Scientist: The target is a glycosyltransferase family 2 protein from the Bacillus cereus group: MDFMSIVIPLYNKEHYIKRAIKSILNQTIQNFEIIVIDDGSEDNGCNMVRSFQDPRIQLIQQKHSGVASARNRGIESARANIIAFLDADDEWRPTFLETICNLKKNILMVERMLQVMK

The starting design is a 94-residue minibinder: MSELPFEFDKLMAEPFELSPEQGPGLRIIIQRKDDEGRTLSFDIIAHKPKDGDDFAVSVEAGELIEVTPEVKKIMAAFAKLAIQLAKDNKGFNQ

Backbone model:
């Protein structure tokens, strides 16, 4: 049960945002939500986001306040304790989220070992 | 349903840049509460230096974690996985 929240801060990246979202939809792990935080874009980026027919994608718009504000807004909206950020002009290879799951498994192993420490 | 009142695991992975000269990277913060409610944490940074072909990685264990030989093996596994994760971000491999 490794539900993940993917946050994409979006500002004036109409030529890249579809590629970014597609890279998430093509992940080997499919148990996620995508939260796109539009930070007051003036281009066609929000319409590109709306063109996807995937119920896991949520678009939230705010007045332009900067990338840190958009990331914080995404954290507030996220339902998962595993939160990964993807810049709107970047993309992931298909195994990105699977690698995060492997990191989480190793943390659980460390926690079990540490329970015998004082 | 969980029998505990709070989440056990928290993982955040975010783009990271040490400086314009160091190239892009990924910061991973992993936190978990133990059975006594204490927060165990790791802070992992993987980045690709502009003058090198290999990713550099660091793994810091939080102060509540005693770094035993067994923990060191797990931290080495974290380093390998963090490098793999950074490689899976296509913008880091320009």

Where do they meet?

Colleague: Binder strand 1 pairs with the target's backbone at Asn81, Ile83 and Phe85. Binder helix 1 lies along a largely hydrophobic helical surface, including target Phe96, Leu103, Ile107 and Met113, and the following loop meets target residues Asp90 to Arg93. All structures and binding effects here are computed, not measured.

Scientist: Which direction does affinity move with the binder mutation glutamine 31 to isoleucine?

Colleague: Upward, in the prediction. Neither side chain at this strand 2 position keeps contact with the target, but binder Ile30 replaces Phe78 against target Leu103. Isoleucine suits strands, so it may help indirectly by steadying the binder's sheet. This candidate becomes the reference, on which mutations are made and judged until another beats it.

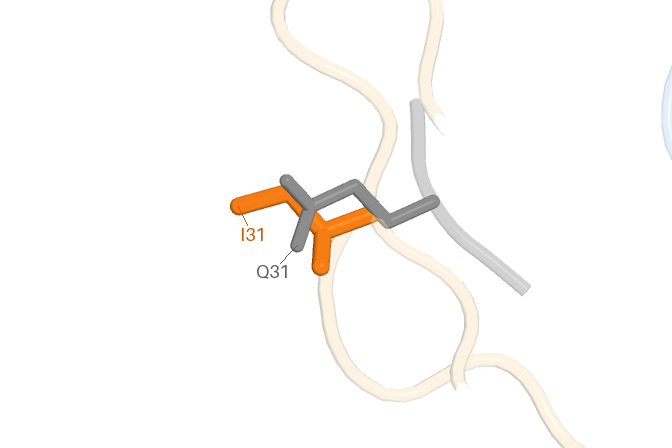
Glutamine 31 to isoleucine, with the old side chain gray and the new orange; target residues, blue in close-ups, are too distant to appear. In every panel, a dashed line is a polar contact in that particular model; the text follows the consensus of the predictions, so the two can differ.

Scientist: What happens to affinity with aspartate 9 to glutamine and asparagine 93 to phenylalanine?

Colleague: Predicted affinity falls sharply. Binder Asp9, in strand 1, only grazes target Asn81, and binder Asn93, in a loop, only grazes target Arg93. The mutant cannot be placed reliably on the target, and those faint contacts don't explain why.

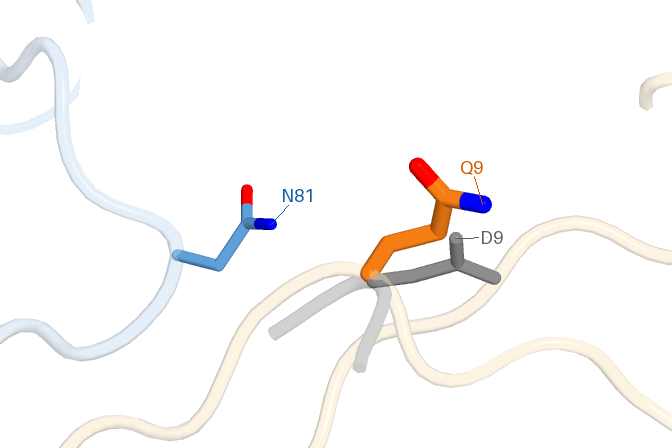
Aspartate 9 to glutamine, beside target Asn81.

Scientist: Does binding rise after glutamate 66 to leucine?

Colleague: No, it is predicted to stay about flat. Either residue in this binder loop just brushes target Met117, so a hydrophobic side chain seems to find little to bury itself against. The reference keeps Glu66.

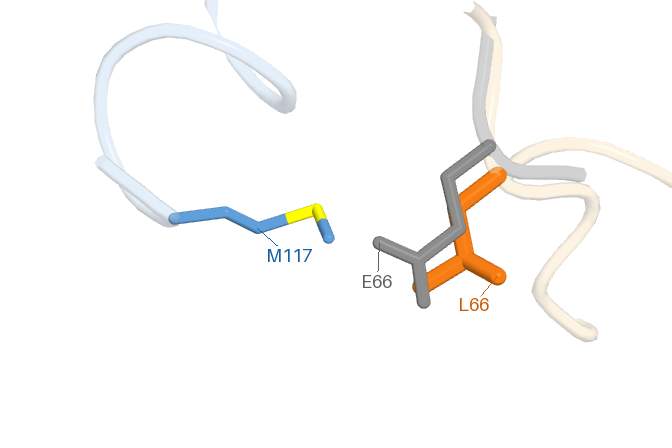
Glutamate 66 to leucine, beside target Met117.

Scientist: Do aspartate 9 to glutamate and valine 71 to arginine make this a weaker binder?

Colleague: Yes, much weaker, as modelled. In the reference, Asp9 lightly touches target Asn81, and Val71, in helix 1, lightly touches target Met113. No dependable complex emerges for the mutant. A long, charged side chain may suit that hydrophobic patch poorly, but this pair can't separate the two effects.

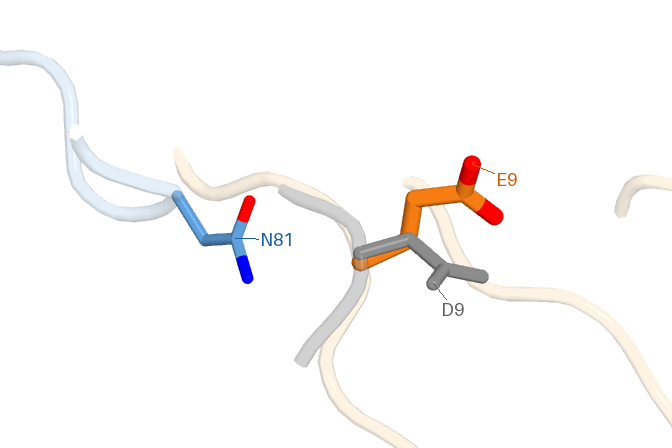
Aspartate 9 to glutamate, with target Asn81.

Scientist: Do leucine 26 to valine and lysine 90 to arginine improve binding, or are they a liability?

Colleague: They're a large predicted liability. In binder strand 2, Leu26 rests against target Phe96, a contact the shorter valine loses. In the binder's loop, Lys90 makes a backbone hydrogen bond and a salt bridge with target Glu91 and lies against Arg93. Arginine keeps the charge but only skims target Asp90 and Glu91, and binder Lys87 loses its hydrogen bond to target Arg93. Either mutation could be responsible.

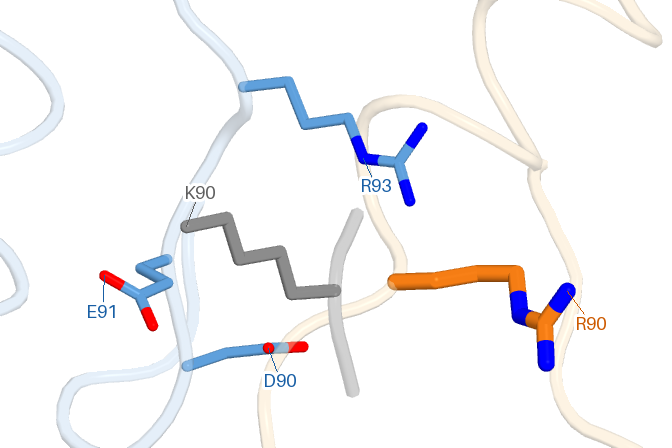
Lysine 90 to arginine, with target Asp90, Glu91 and Arg93.

Scientist: Which way does affinity move with glutamate 14 to leucine and aspartate 88 to histidine?

Colleague: Downward, by the computation. In binder strand 1, leucine lies against target Phe85 as glutamate does. In helix 1, histidine keeps aspartate's hydrogen bonds to target Arg93 and Thr95 and its contact with Phe96. The contacts don't explain the drop, though removing two negative charges might matter.

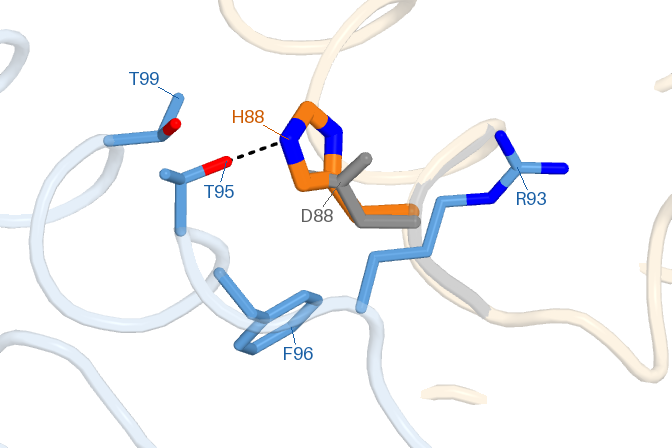
Aspartate 88 to histidine, with target Arg93, Thr95, Phe96 and Thr99.

Scientist: What happens when phenylalanine 6 to lysine and lysine 90 to proline are introduced?

Colleague: Modelled affinity falls steeply. Both are binder loop positions: Phe6 leans on target Glu111, and Lys90 bonds to target Glu91. Proline has neither a positive charge nor a backbone NH, which could undo that pairing. With two mutations and no trustworthy structure for the new complex, that remains a guess.

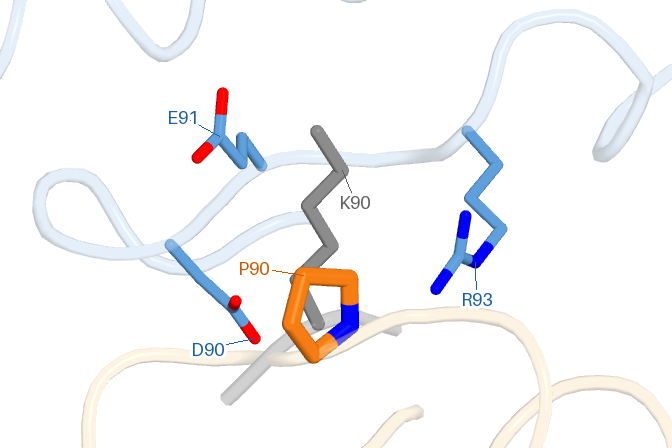
Lysine 90 to proline, with target Asp90, Glu91 and Arg93.

Scientist: Tell me whether binding rises after asparagine 89 to leucine.

Colleague: No, it is predicted to fall a long way. Asn89, in the binder's loop, hydrogen bonds to target Trp92. Leucine is similar in size but has no polar group, and makes only glancing contact with target Asp90, Glu91, Trp92 and Phe96. Binder Ala13 also loses contact with target Ala84. This suggests that position 89 benefits from a hydrogen-bonding side chain.

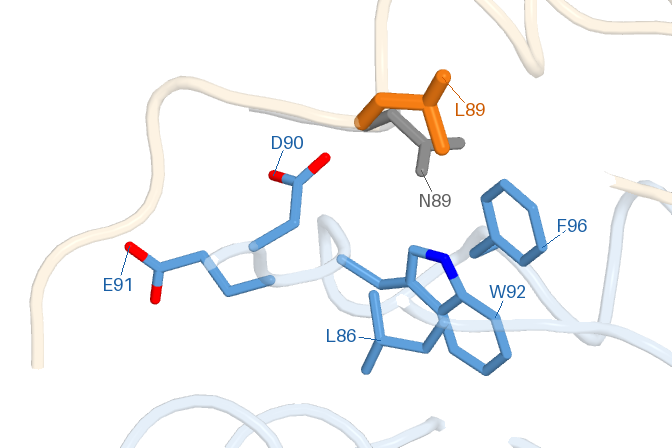
Asparagine 89 to leucine, among target Leu86, Asp90, Glu91, Trp92 and Phe96.

Scientist: Do glutamate 66 to tyrosine and glutamate 70 to arginine weaken the binder?

Colleague: No, expected binding is essentially unchanged. Tyrosine loses the loop's faint contact with target Met117. In helix 1, Glu70 sits against target Met113, whereas arginine merely grazes target Glu111. Both positions appear tolerant, and the reference stays.

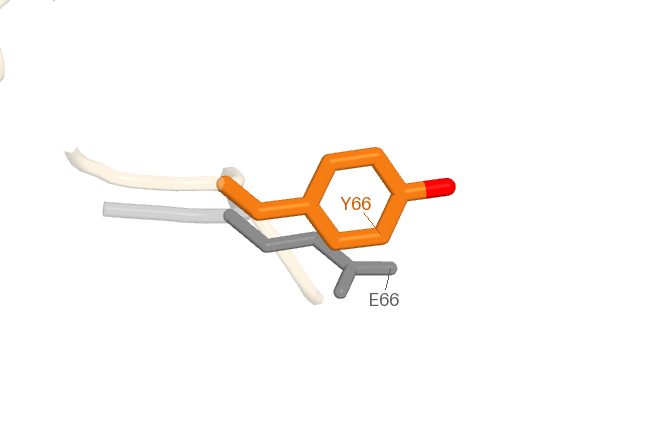
Glutamate 66 to tyrosine, with the old binder overlaid on the new pose and no target residue near enough to draw.

Scientist: Is proline 15 to lysine an improvement or a liability?

Colleague: A serious liability, in the prediction. Pro15, in binder strand 1, rests on target Phe85. Lysine trades that for a salt bridge with target Asp90, while binder Ala13 loses target Ala84 and binder Asn89 loses its bond to target Trp92. The compact ring probably fits this spot in a way that a new charge pair can't replace.

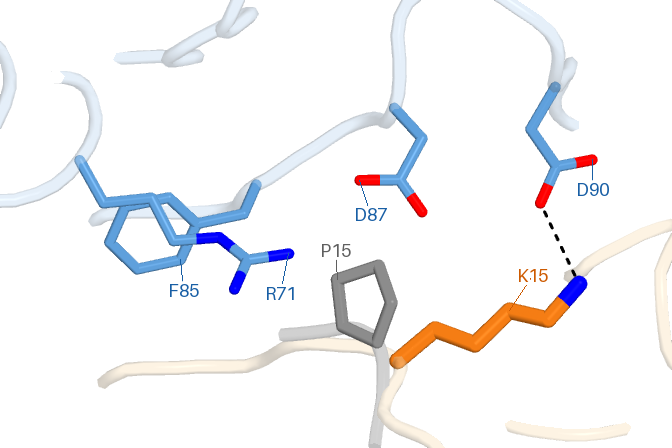
Proline 15 to lysine, with target Arg71, Phe85, Asp87 and Asp90.

Scientist: Where does affinity go with alanine 77 to glutamate and asparagine 89 to tyrosine?

Colleague: Upward, as computed. Position 77, in helix 1, hardly reaches target Asn106 either way. Tyrosine replaces the hydrogen bond to target Trp92 with one to the backbone of target Phe85, and nestles among target Leu86, Asp90, Trp92 and Phe96. Target Arg71 also gains a salt bridge with binder Glu14 and a hydrogen bond with binder Pro15. An aromatic ring with a polar tip plausibly suits this pocket, though neither mutation is tested alone. Both enter the reference.

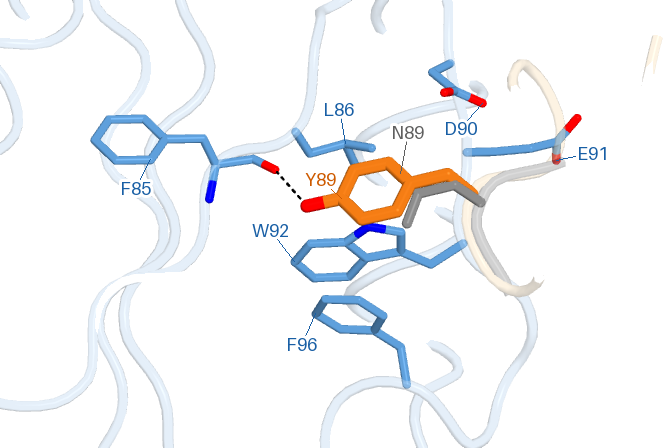
Asparagine 89 to tyrosine, among target Phe85, Leu86, Asp90, Trp92 and Phe96.

Scientist: What happens to affinity with proline 15 to isoleucine and tyrosine 89 to asparagine?

Colleague: It is predicted to fall heavily. Isoleucine loses proline's contact with target Phe85 and its backbone hydrogen bond to target Arg71. Asparagine keeps only target Trp92 of tyrosine's partners. Two parts of the interface thin out together, so the blame can't be divided.

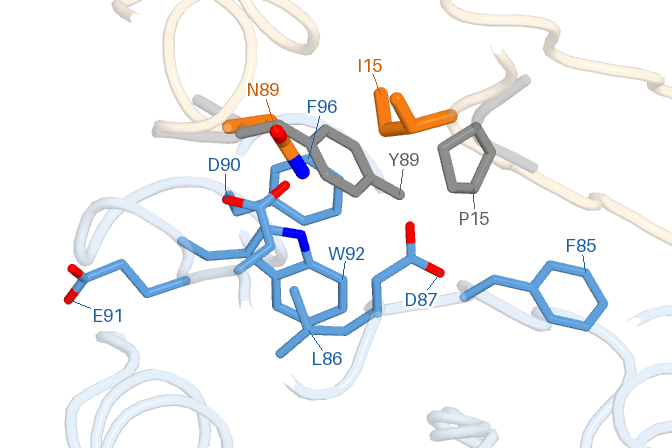
Tyrosine 89 to asparagine and proline 15 to isoleucine, with target Phe85, Asp87, Trp92 and Phe96.

Scientist: Does binding rise after valine 71 to arginine alone?

Colleague: No, computed binding drops sharply. Valine's slight contact with target Met113 becomes a slight one with Leu114. Nearby, binder Glu70 and Ile74 lose target Met113 and Asn106 respectively, and binder Glu14 loses its salt bridge. Arginine may disturb how the helix sits, which could also account for the earlier result when it is paired with Glu9.

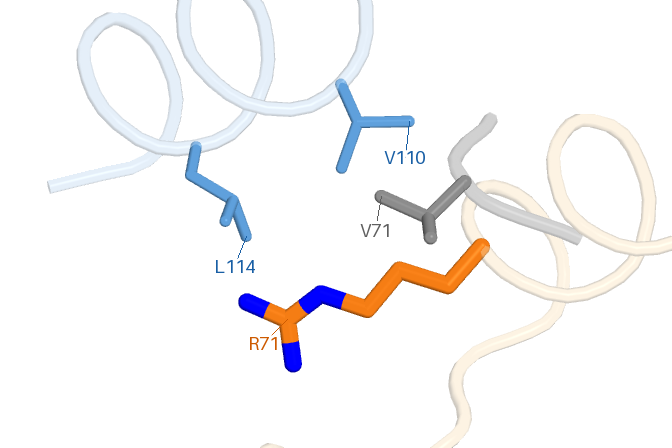
Valine 71 to arginine, with target Val110 and Leu114.

Scientist: Do phenylalanine 8 to tyrosine and phenylalanine 78 to asparagine make a weaker binder?

Colleague: No, a stronger one, by prediction. In helix 1, Phe78 lies against target Leu103, Asn106 and Ile107. Asparagine gives up Ile107 but adds hydrogen bonds to Asn106 and the Leu103 backbone. In strand 1, tyrosine loses phenylalanine's contacts with target Asn81 and Ile82, yet binder Asp9 and Lys10 settle against Asn81, and Asp9 forms a salt bridge with target Lys104. The gain could come from either region, and both mutations join the reference.

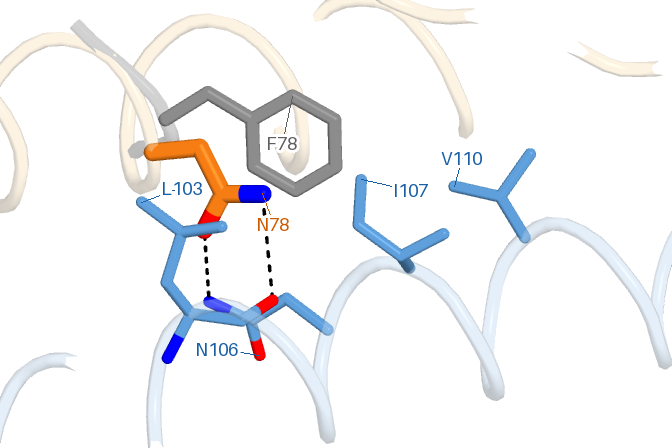
Phenylalanine 78 to asparagine, with target Leu103, Asn106, Ile107 and Val110.

Scientist: Do methionine 12 to phenylalanine and tyrosine 89 to asparagine help binding or hurt it?

Colleague: They're predicted to hurt it badly. In strand 1, phenylalanine keeps methionine's contact with target Ile75 and adds Ile83. Asparagine exchanges tyrosine's pocket contacts for a hydrogen bond to target Trp92, and the bonds to target Arg71 disappear. Both candidates that remove Tyr89 for asparagine fare poorly, which points to that position without isolating it.

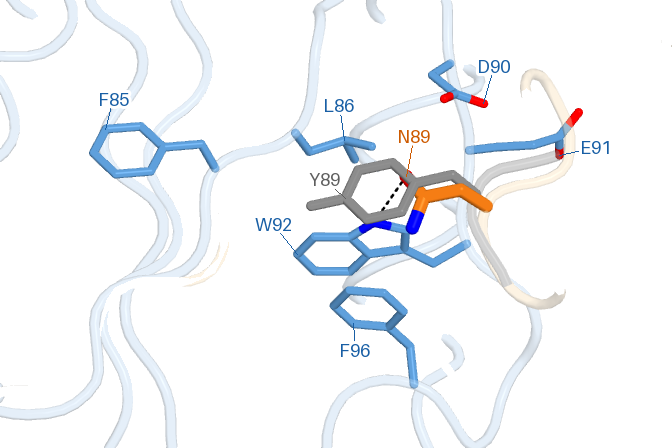
Tyrosine 89 to asparagine, among target Phe85, Leu86, Asp90, Trp92 and Phe96.

Scientist: Which direction does affinity take with aspartate 9 to glutamate and tyrosine 89 to phenylalanine?

Colleague: Downward, in the model. Glutamate keeps the salt bridge with target Lys104 but loses Asn81. Phenylalanine fills the same pocket as tyrosine but, lacking the hydroxyl, cannot bond to the backbone of target Phe85. That fits a role for hydrogen bonding at position 89, although binder Glu9 may contribute.

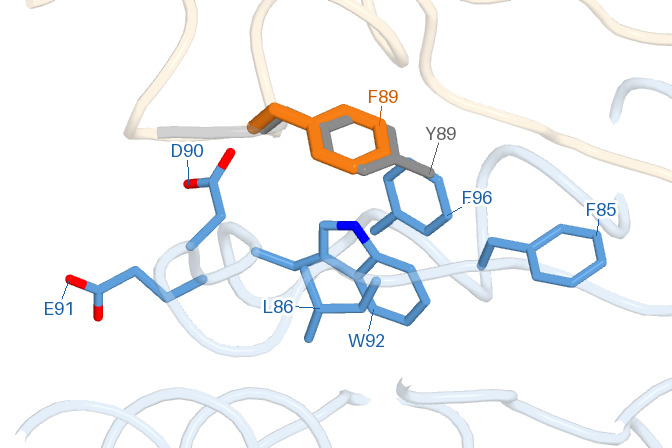
Tyrosine 89 to phenylalanine, among target Phe85, Leu86, Asp90, Trp92 and Phe96.

Scientist: Which design is best overall?

Colleague: The one combining phenylalanine 8 to tyrosine, glutamine 31 to isoleucine, alanine 77 to glutamate, phenylalanine 78 to asparagine and asparagine 89 to tyrosine. It is predicted to bind far better than the start, with a confidently modelled interface.

Its sequence is: MSELPFEYDKLMAEPFELSPEQGPGLRIIIIRKDDEGRTLSFDIIAHKPKDGDDFAVSVEAGELIEVTPEVKKIMAENAKLAIQLAKDYKGFNQ

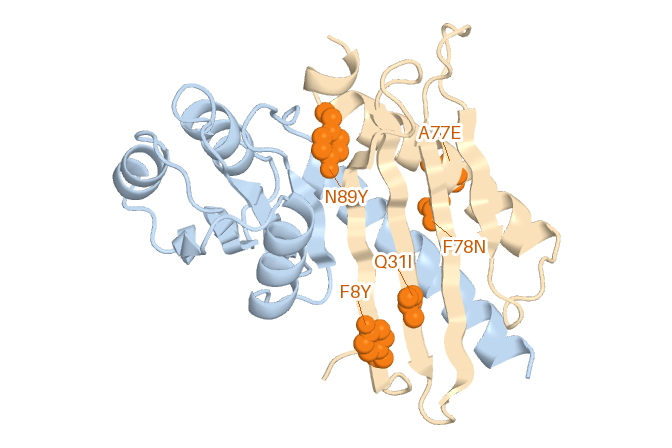
The final complex, with the target pale blue, the binder pale orange and side chains that differ from the start as orange spheres.

Scientist: So what does this target want from a binder?

Colleague: The predictions favor a strand that pairs with the target's through binder Leu11 and Ala13, with Pro15 against target Phe85 and acidic residues at 9 and 14 facing target Lys104 and Arg71. They favor hydrophobic side chains, such as binder Ile30, Ile74, Leu81 and Leu85, along the target's helical surface, supported by isoleucine at 31. Polar Asn78 fits there too, at least alongside Tyr8. In the binder's loop, they favor a ring with a hydrogen-bonding tip at 89, and Lys90 paired with target Glu91.

They disfavor lysine at binder position 15, arginine at 71 and leucine at 89, each costly alone, and every tested pair that replaces Lys90 or Tyr89. Binder positions 66 and 70 look forgiving, but sparse contact doesn't guarantee that: positions 31 and 71 both shift predicted binding while touching the target little or not at all.